# Side-chain swaps in a minibinder against a methylated-DNA methyltransferase

The target was methylated-DNA--[protein]-cysteine S-methyltransferase from Halothiobacillus.

Target sequence: MLQQKQNATITYTGVETPIGLVFAAFSRGALYRISSGTETEFLQNISPTAGEVPIRADSILNDYARQILAVFTGDTPAHLPLYLETLTPFQQKVLNMTAKIPRGQVRSYGWIAQAIGSPNAHRAVGTALAQNPLPFVIPCHRVVRADGQLGSYSGGGTAVKARLLTLEEVPVAQAAGKFIVPKPFEPIYQP

Starting minibinder sequence: SKEEEKLDAFLLNMATAYVLFIIGAKENGMKPNDDFEDVVRLGVDNGSRYFPGFSRKEIRRRFVKIYKKVKKENQ

Here is the predicted structure of the unmutated complex.
């Protein structure tokens, strides 16, 4: 049996974005990983299999790079194929619902839990979002605590989450070292 | 030599990555830059980055041969 169908070799590119330099890796034409930071940090985090080095492919990936930049600038995105096959069904439900949150809006973890049919699972939703391999593109930064506090952000910390929300014109207040989205911020979920 | 074997293994991995990515991108409705000379230049740039002891001409000669073979094998 072919236990792993993903390509053995990963291609990647760097993209200048409004939040700084972002690196994105691709497998068989689909986005596999994305993160902000240095090239070295990115390469360490996507650890290749033995005998393989991720290959920089800027000229081949230029159309993908433009699609990634559009995610940050708010242009109407073309389709950006995503590689999510290694995620559990629950993780996929959470990320799929999160992907539907419009730019400029936020939802609470509890709202996501209700929307996916698991209303008591707000903690598990948080865990699934923390494990999002495709931050920015799947906008886990748009999910906040019920009281409006931003909470943790695995895509670069709470300050990066605040920068992303500000870029998307979500009101973010700052007091006593905390970032808060003023209420009301989400529609009442109705089944 | 051992260094030539390492270079050829690297170039094979790279060519395979490019070919499989281009195929997958097209299957997903994207428009990857698959122009032969642009792909070859990318291959030479990466090869020279990791194997500075080889000239760009020698890397090009090896990469073109490998890349054409990998493309044919994935038809």
């Amino acid at each position: 049996m072919l236990q792993q169908k993903q390509n053995a070799t990963i291609t990647y590119t760097g993209v200048e974005t409004p939040i700084g330099l972002v690196f994105a890796a691709f497998s068989r034409g689909a986005l596999y990983r994305i993160s902000s930071g240095t090239e070295t940090e990115f390469l360490q985090n996507i650890s290749p299999t033995a005998g393989e080095v991720p290959i920089r492919a800027d000229s081949i990936l230029n159309d993908y790079a433009r699609q990634i930049l559009a995610v940050f600038t708010g242009d109407t995105p073309a389709h950006l194929p995503l590689y999510l096959e290694t995620l559990t069904p629950f993780q996929q439900k959470v990320l799929n619902m999160t992907a539907k949150i419009p730019r400029g809006q936020v939802r609470s973890y509890g709202w996501i839990a209700q929307a996916i049919g698991s209303p008591n699972a707000h903690r598990a939703v948080g865990t699934a979002l923390a494990q999002n391999p495709l931050p920015f593109v799947i906008p886990c930064h748009r999910v906040v605590r019920a009281d409006g506090q931003l909470g943790s952000y695995s895509g670069g910390g709470t300050a990066v989450k605040a920068r992303l929300l500000t870029l998307e014109e979500v009101p973010v207040a700052q007091a006593a070292g905390k970032f808060i989205v003023p209420k009301p911020f989400e529609p009442i979920y109705q089944p | 030599s051992k260094e030539e074997e390492k270079l050829d293994a690297f170039l094979l991995n790279m060519a395979t990555a490019y070919v499989l990515f281009i195929i997958g991108a097209k299957e997903n409705g994207m428009k990857p830059n698959d122009d032969f000379e642009d792909v070859v230049r990318l291959g030479v740039d990466n090869g020279s980055r990791y194997f500075p002891g080889f000239s760009r001409k020698e890397i090009r000669r090896r990469f073109v041969k490998i890349y054409k073979k990998v493309k044919k094998e994935n038809q």

All structures and binding effects described here were computed, and none was measured.

## The end of helix 1 and the adjoining loop

The first round made the swap Asn28Tyr at the end of the binder's helix 1, where the asparagine had rested against target Pro81. The change was predicted to strengthen binding. Tyrosine kept the proline contact and also reached target Gly29 and Ala30, probably because a broad ring could cover these small residues where a short amide could not. This variant became the parent, the design on which further swaps were made.

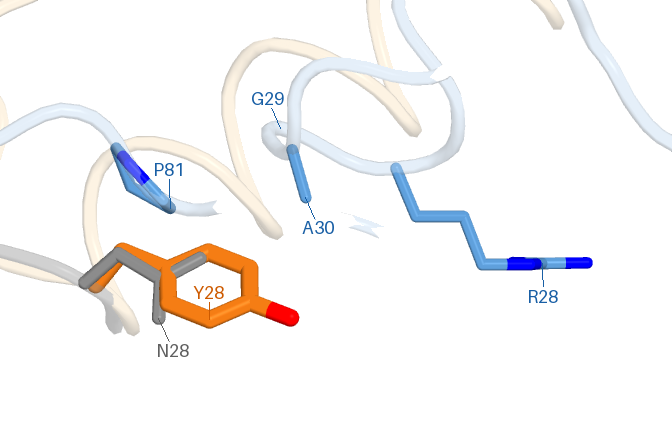
Asn28Tyr, with the old side chain in gray, the new one in orange, and target Arg28, Gly29, Ala30 and Pro81 in blue. The close-ups each come from a single predicted structure, whose polar contacts are dashed; the text goes by what most predictions agree on, which may be fewer bonds.

Tyr28Leu then replaced the ring lying over target Gly29, Ala30 and Pro81 with a branched aliphatic group. The modelled interface deteriorated. Leucine still met Gly29 and Pro81 but fell short of Ala30, and a new contact between binder Asn46 and target Ile55 did not compensate. The position seemed to reward the reach or flatness of the ring more than hydrophobicity alone, and Tyr28 stayed.

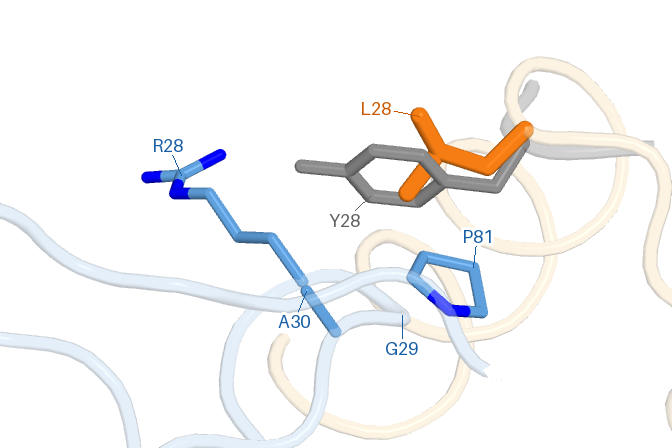
Tyr28Leu beside target Arg28, Gly29, Ala30 and Pro81.

In the loop after helix 1, Asn33Phe changed a residue that touched target Ser59 and Ile60, hydrogen-bonded to the Ser59 backbone and shared a main-chain hydrogen bond with Ile60. The swap was predicted to be deleterious and was dropped. Phenylalanine retained only the contact with Ser59. A compact polar residue probably suited the exposed backbone near the start of this target helix better than a bulky ring did.

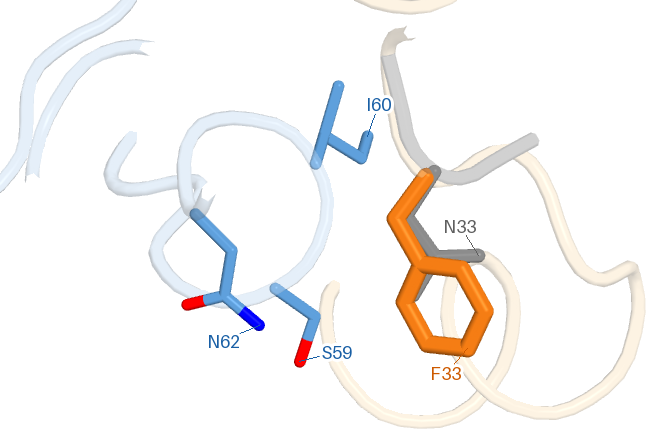
Asn33Phe with target Ser59, Ile60 and Asn62.

Back on helix 1, Ala25Tyr enlarged a side chain that sat against target Tyr64. The variant was predicted to bind more weakly. The new tyrosine reached target Gly29 and Leu61 as well as Tyr64, but binder Phe21, a turn away, lost its own contact with Tyr64. The ring apparently crowded a space that was already occupied, and the parent kept alanine.

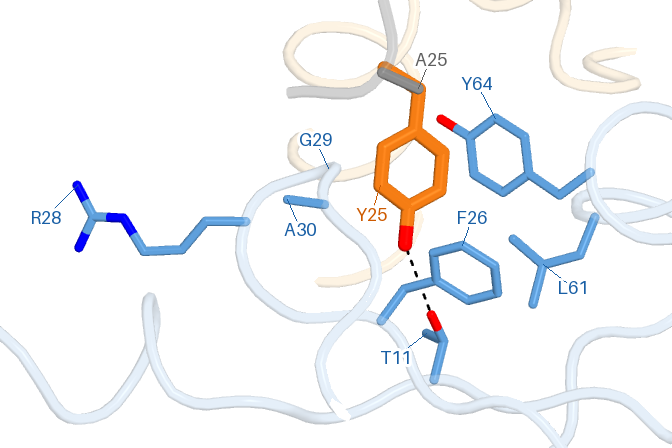
Ala25Tyr among target residues including Gly29, Leu61 and Tyr64.

## Along the target from Ile55 to Asp63

Asp38Glu lengthened an acidic side chain on binder helix 2 that had only grazed target Ser59. The swap was predicted to be neutral and was not kept. Glutamate lay against Ser59 and hydrogen-bonded to it, while binder Asn33 lost its bond to that serine's backbone. One polar interaction may simply have replaced another.

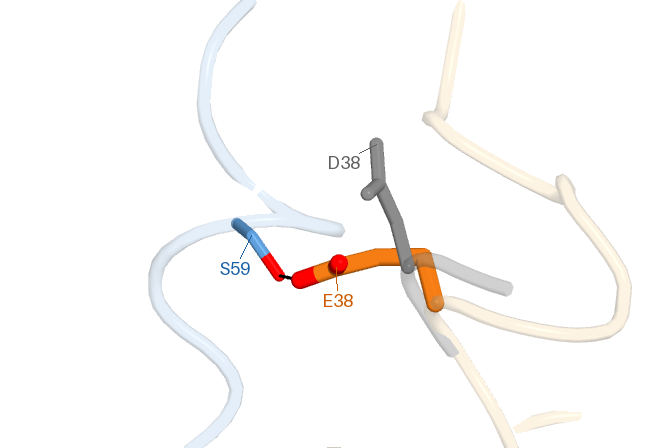
Asp38Glu next to target Ser59.

Tyr18Ala removed a helix 1 ring that lay across target Ile55 and Ile60. Predicted binding was essentially unchanged. Alanine made only a glancing contact with Ile60, and binder Asn33 lost its main-chain bond to that residue. Meanwhile binder Leu42 met target Ile55, and the backbone of binder Asp38 bonded to target Ser59. These adjustments may have offset the missing ring. The parent retained Tyr18.

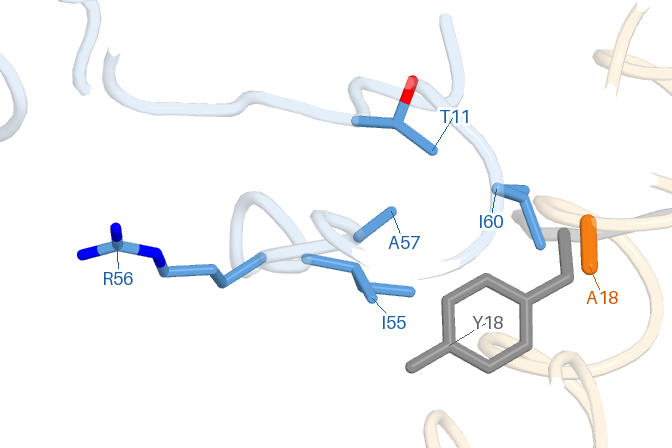
Tyr18Ala with target Thr11, Ile55, Arg56, Ala57 and Ile60.

Tyr18Trp placed a larger ring where tyrosine had touched the same target isoleucines. The modelled interface neither improved nor deteriorated. Tryptophan held Ile55 and Ile60, and on helix 2, binder Leu42 reached target Ser59, binder Asn46 met target Ile55, and binder Tyr50 hydrogen-bonded to the backbone of target Pro54. These additions brought no evident benefit, suggesting that size mattered little at position 18, and the swap was set aside.

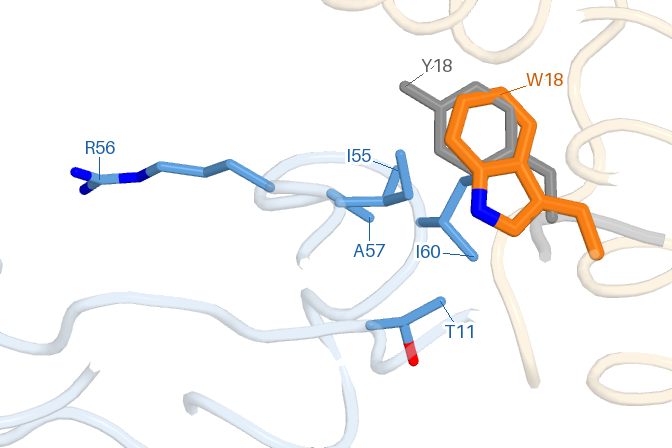
Tyr18Trp with target Thr11, Ile55, Arg56, Ala57 and Ile60.

In the binder's loop, Lys31Gly deleted a side chain from a residue that just brushed target Asp63. The effect on binding was predicted to be neutral. Glycine formed a hydrogen bond to Asp63 through its backbone. The lysine had made no salt bridge with that acid, so its charge probably contributed little. The parent was left as it was.

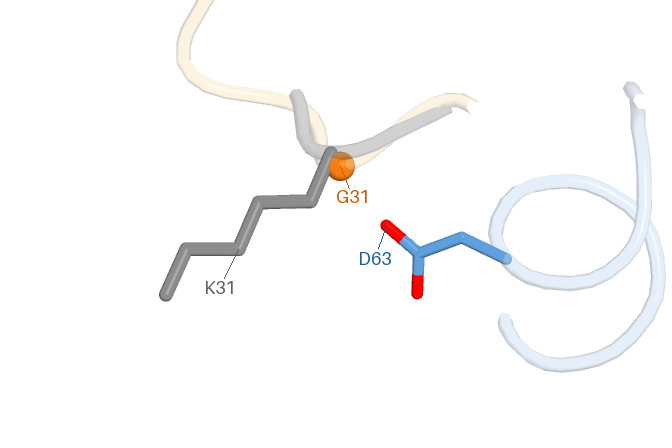
Lys31Gly next to target Asp63.

Met14Ala shortened a helix 1 side chain that leaned on Ile55 in a target loop. The swap was predicted to improve binding by a large margin. Alanine still touched Ile55, so the contacts alone did not explain the gain. Possibly a methyl group was all that fitted comfortably, and alanine also favors a helix and has no flexible chain to immobilize on binding. Ala14 joined Tyr28 in the new parent.

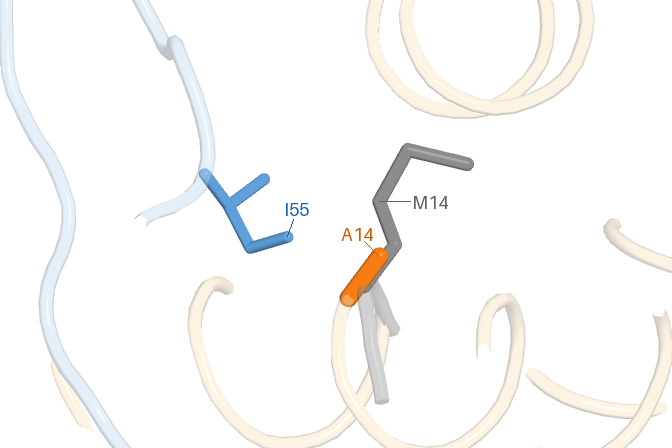
Met14Ala next to target Ile55.

On helix 2, Leu42Met exchanged a branched side chain, seated against target Ala57 and Ile60, for a longer and more flexible one. The variant was predicted to bind about as tightly as the parent. Methionine kept those partners and added target Ser59, and binder Tyr18 gained a hydrogen bond to the backbone of target Arg56. Either nonpolar residue seemed able to cover this patch, and leucine remained.

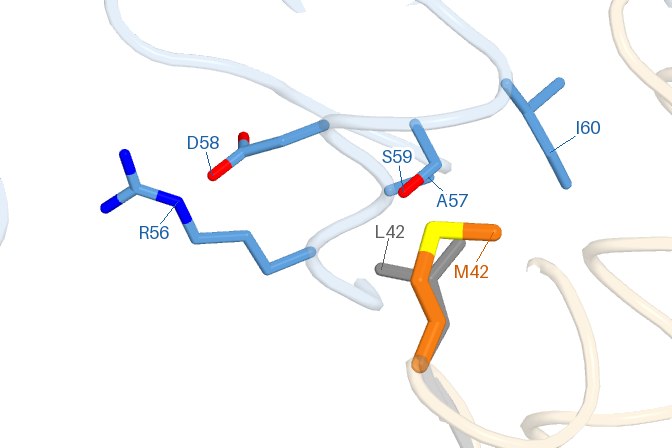
Leu42Met along target Arg56, Ala57, Asp58, Ser59 and Ile60.

Asp38His put an imidazole ring in place of the helix 2 aspartate that skimmed target Ser59. It was predicted to impair binding and was not carried forward. Like glutamate, histidine touched and hydrogen-bonded to Ser59 while binder Asn33 lost its bond to the serine's backbone. Here, however, Asn33 also lost its packing against target Ser59 and Ile60. The rigid ring may have displaced the neighboring loop, at a cost that new contacts from binder Met30 and Lys31 to target Asp63 did not repay.

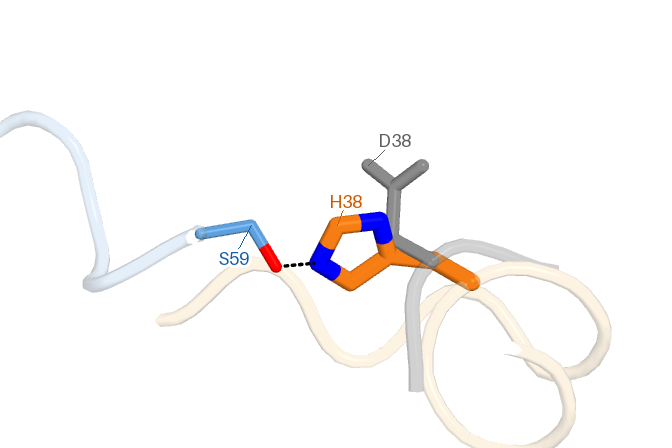
Asp38His next to target Ser59.

## The face of helix 1 opposite target Thr11 and Ile55

Phe21Thr put a small polar residue in place of a helix 1 ring that contacted target Phe26, Gly29, Ile60, Leu61 and Tyr64. The swap was predicted to be beneficial. Threonine gave up all of that packing and hydrogen-bonded to Thr11 on a target strand. Binder Met30 and Lys31 engaged target Asp63, while binder Asn33 lost its bond to the target Ser59 backbone and its packing against target Ile60. The gain may have come from the new hydrogen bond, from relief of crowding, or from both. Thr21 passed into the parent alongside Ala14 and Tyr28.

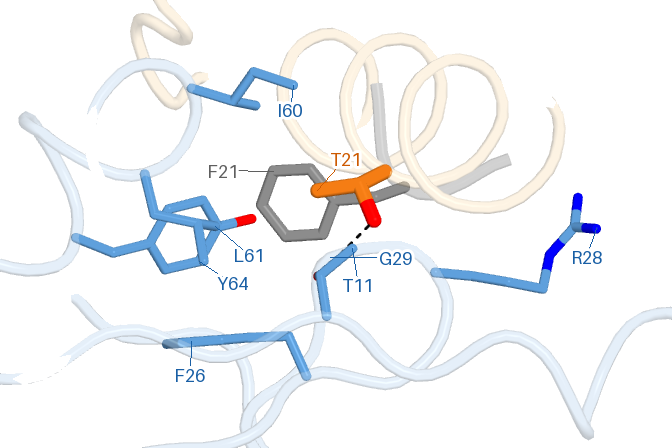
Phe21Thr among target residues including Thr11, Phe26, Gly29, Ile60, Leu61 and Tyr64.

Ala14Leu added a branched side chain where the binder's methyl group met target Ile55. The modelled interface deteriorated, and the swap was discarded. Leucine touched Ile55, but binder Phe10 no longer did, and binder Arg49 lost its hydrogen bond to target Tyr12 and its salt bridge with target Glu39. Binder Asn33 gained hydrogen bonds to target Ser59 and Asn62. Losses at one end and gains at the other suggested that the extra bulk had tilted the binder.

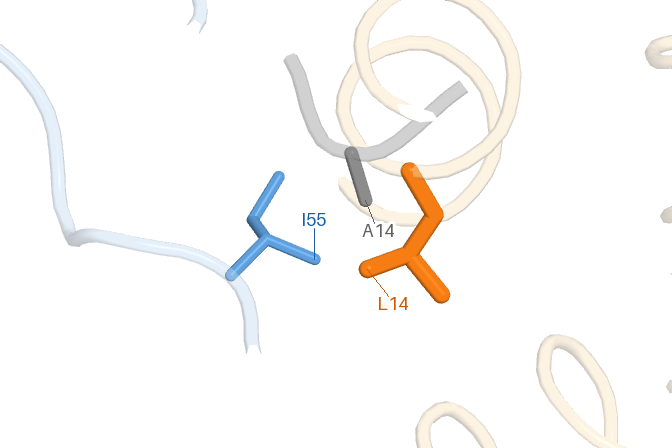
Ala14Leu next to target Ile55.

Ala14Tyr tested an aromatic ring in place of the same alanine against target Ile55. It was predicted to weaken binding. Tyrosine contacted Ile55, but binder Phe10 and Tyr18 both parted from it, and binder Asn46 lost its hydrogen bond to the backbone of target Arg56. Methionine, leucine and tyrosine had each fared worse than alanine, consistent with a gap too narrow for a large side chain. Ala14 stayed.

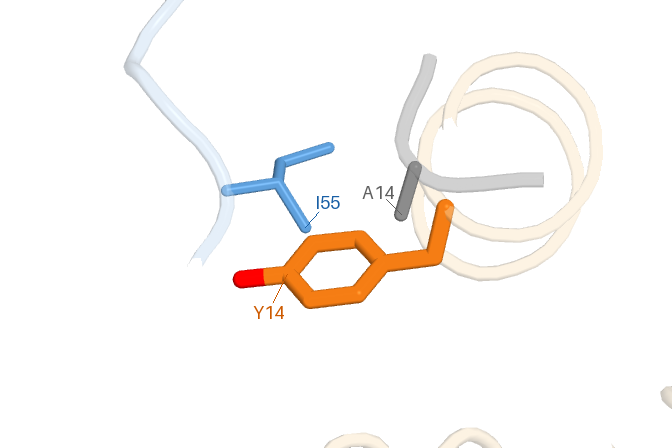
Ala14Tyr next to target Ile55.

Tyr18Phe removed the hydroxyl from a binder ring that, in this parent, covered target Ile55, Ala57 and Ile60. The swap was predicted to be neutral and was not adopted. Phenylalanine kept the same partners, while binder Phe10 reached target Val53 and binder Asn46 met target Ile55. The hydroxyl appeared dispensable, in keeping with the tolerance this position had shown for alanine and tryptophan.

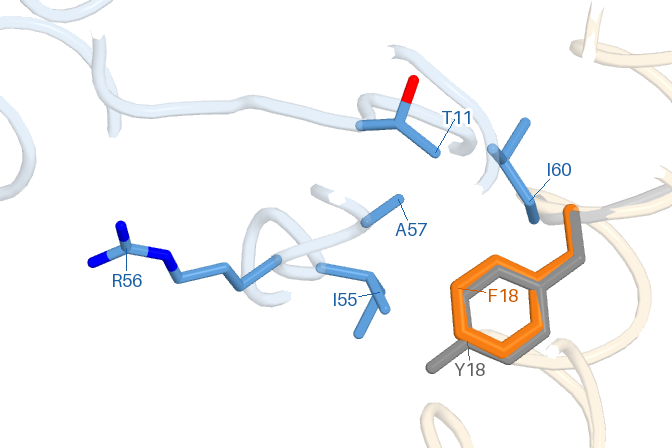
Tyr18Phe with target Thr11, Ile55, Arg56, Ala57 and Ile60.

## The interface as a whole

The best design of the series combined Met14Ala, Phe21Thr and Asn28Tyr. It was predicted to bind far more tightly than the starting design, and its interface was modelled with confidence.

Final minibinder sequence: SKEEEKLDAFLLNAATAYVLTIIGAKEYGMKPNDDFEDVVRLGVDNGSRYFPGFSRKEIRRRFVKIYKKVKKENQ

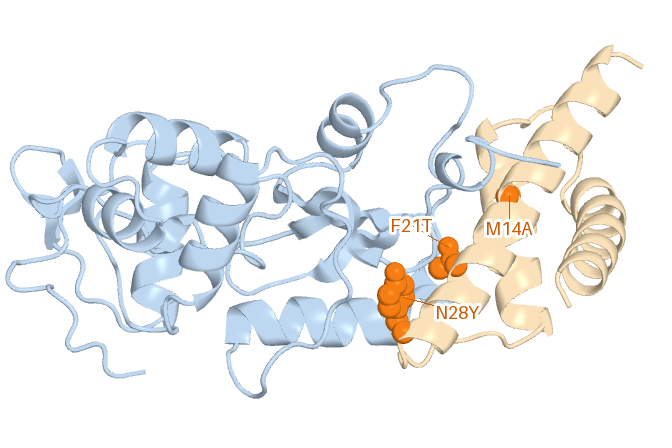
The whole final complex, with the target in pale blue, the binder in pale orange and the side chains that differ from the start as orange spheres.

The predictions favored a binder that covered target Ile55 and Ile60 with nonpolar groups without crowding them. Binder Phe10, Ala14, Ala17 and Tyr18 surrounded Ile55, while binder Tyr18, Ile22, Val39 and Leu42 met Ile60. Polar contacts bordered this core: binder Asn46 bonded to the backbone of target Arg56, binder Arg49 to target Tyr12 and Glu39, and the backbone of the binder's loop to target Ile60 and Asp63. Many of these positions were never swapped, so their importance was inferred from the model alone.

Among the binder positions tested, the predictions favored a very small side chain at 14, which gave the largest gain, and a small one at 25. They preferred threonine at 21, within hydrogen-bonding reach of target Thr11, tyrosine at 28, spanning target Gly29, Ala30 and Pro81, and a compact, polar asparagine at 33. Position 18 tolerated small and aromatic residues alike, while 31 accepted glycine, 38 glutamate and 42 methionine.

The predictions disfavored bulky side chains at 14, the aromatic rings tried at 21, 25 and 33, leucine at 28 and histidine at 38. Added contacts were an unreliable guide on this surface, because a larger side chain often gained them while its neighbors lost theirs.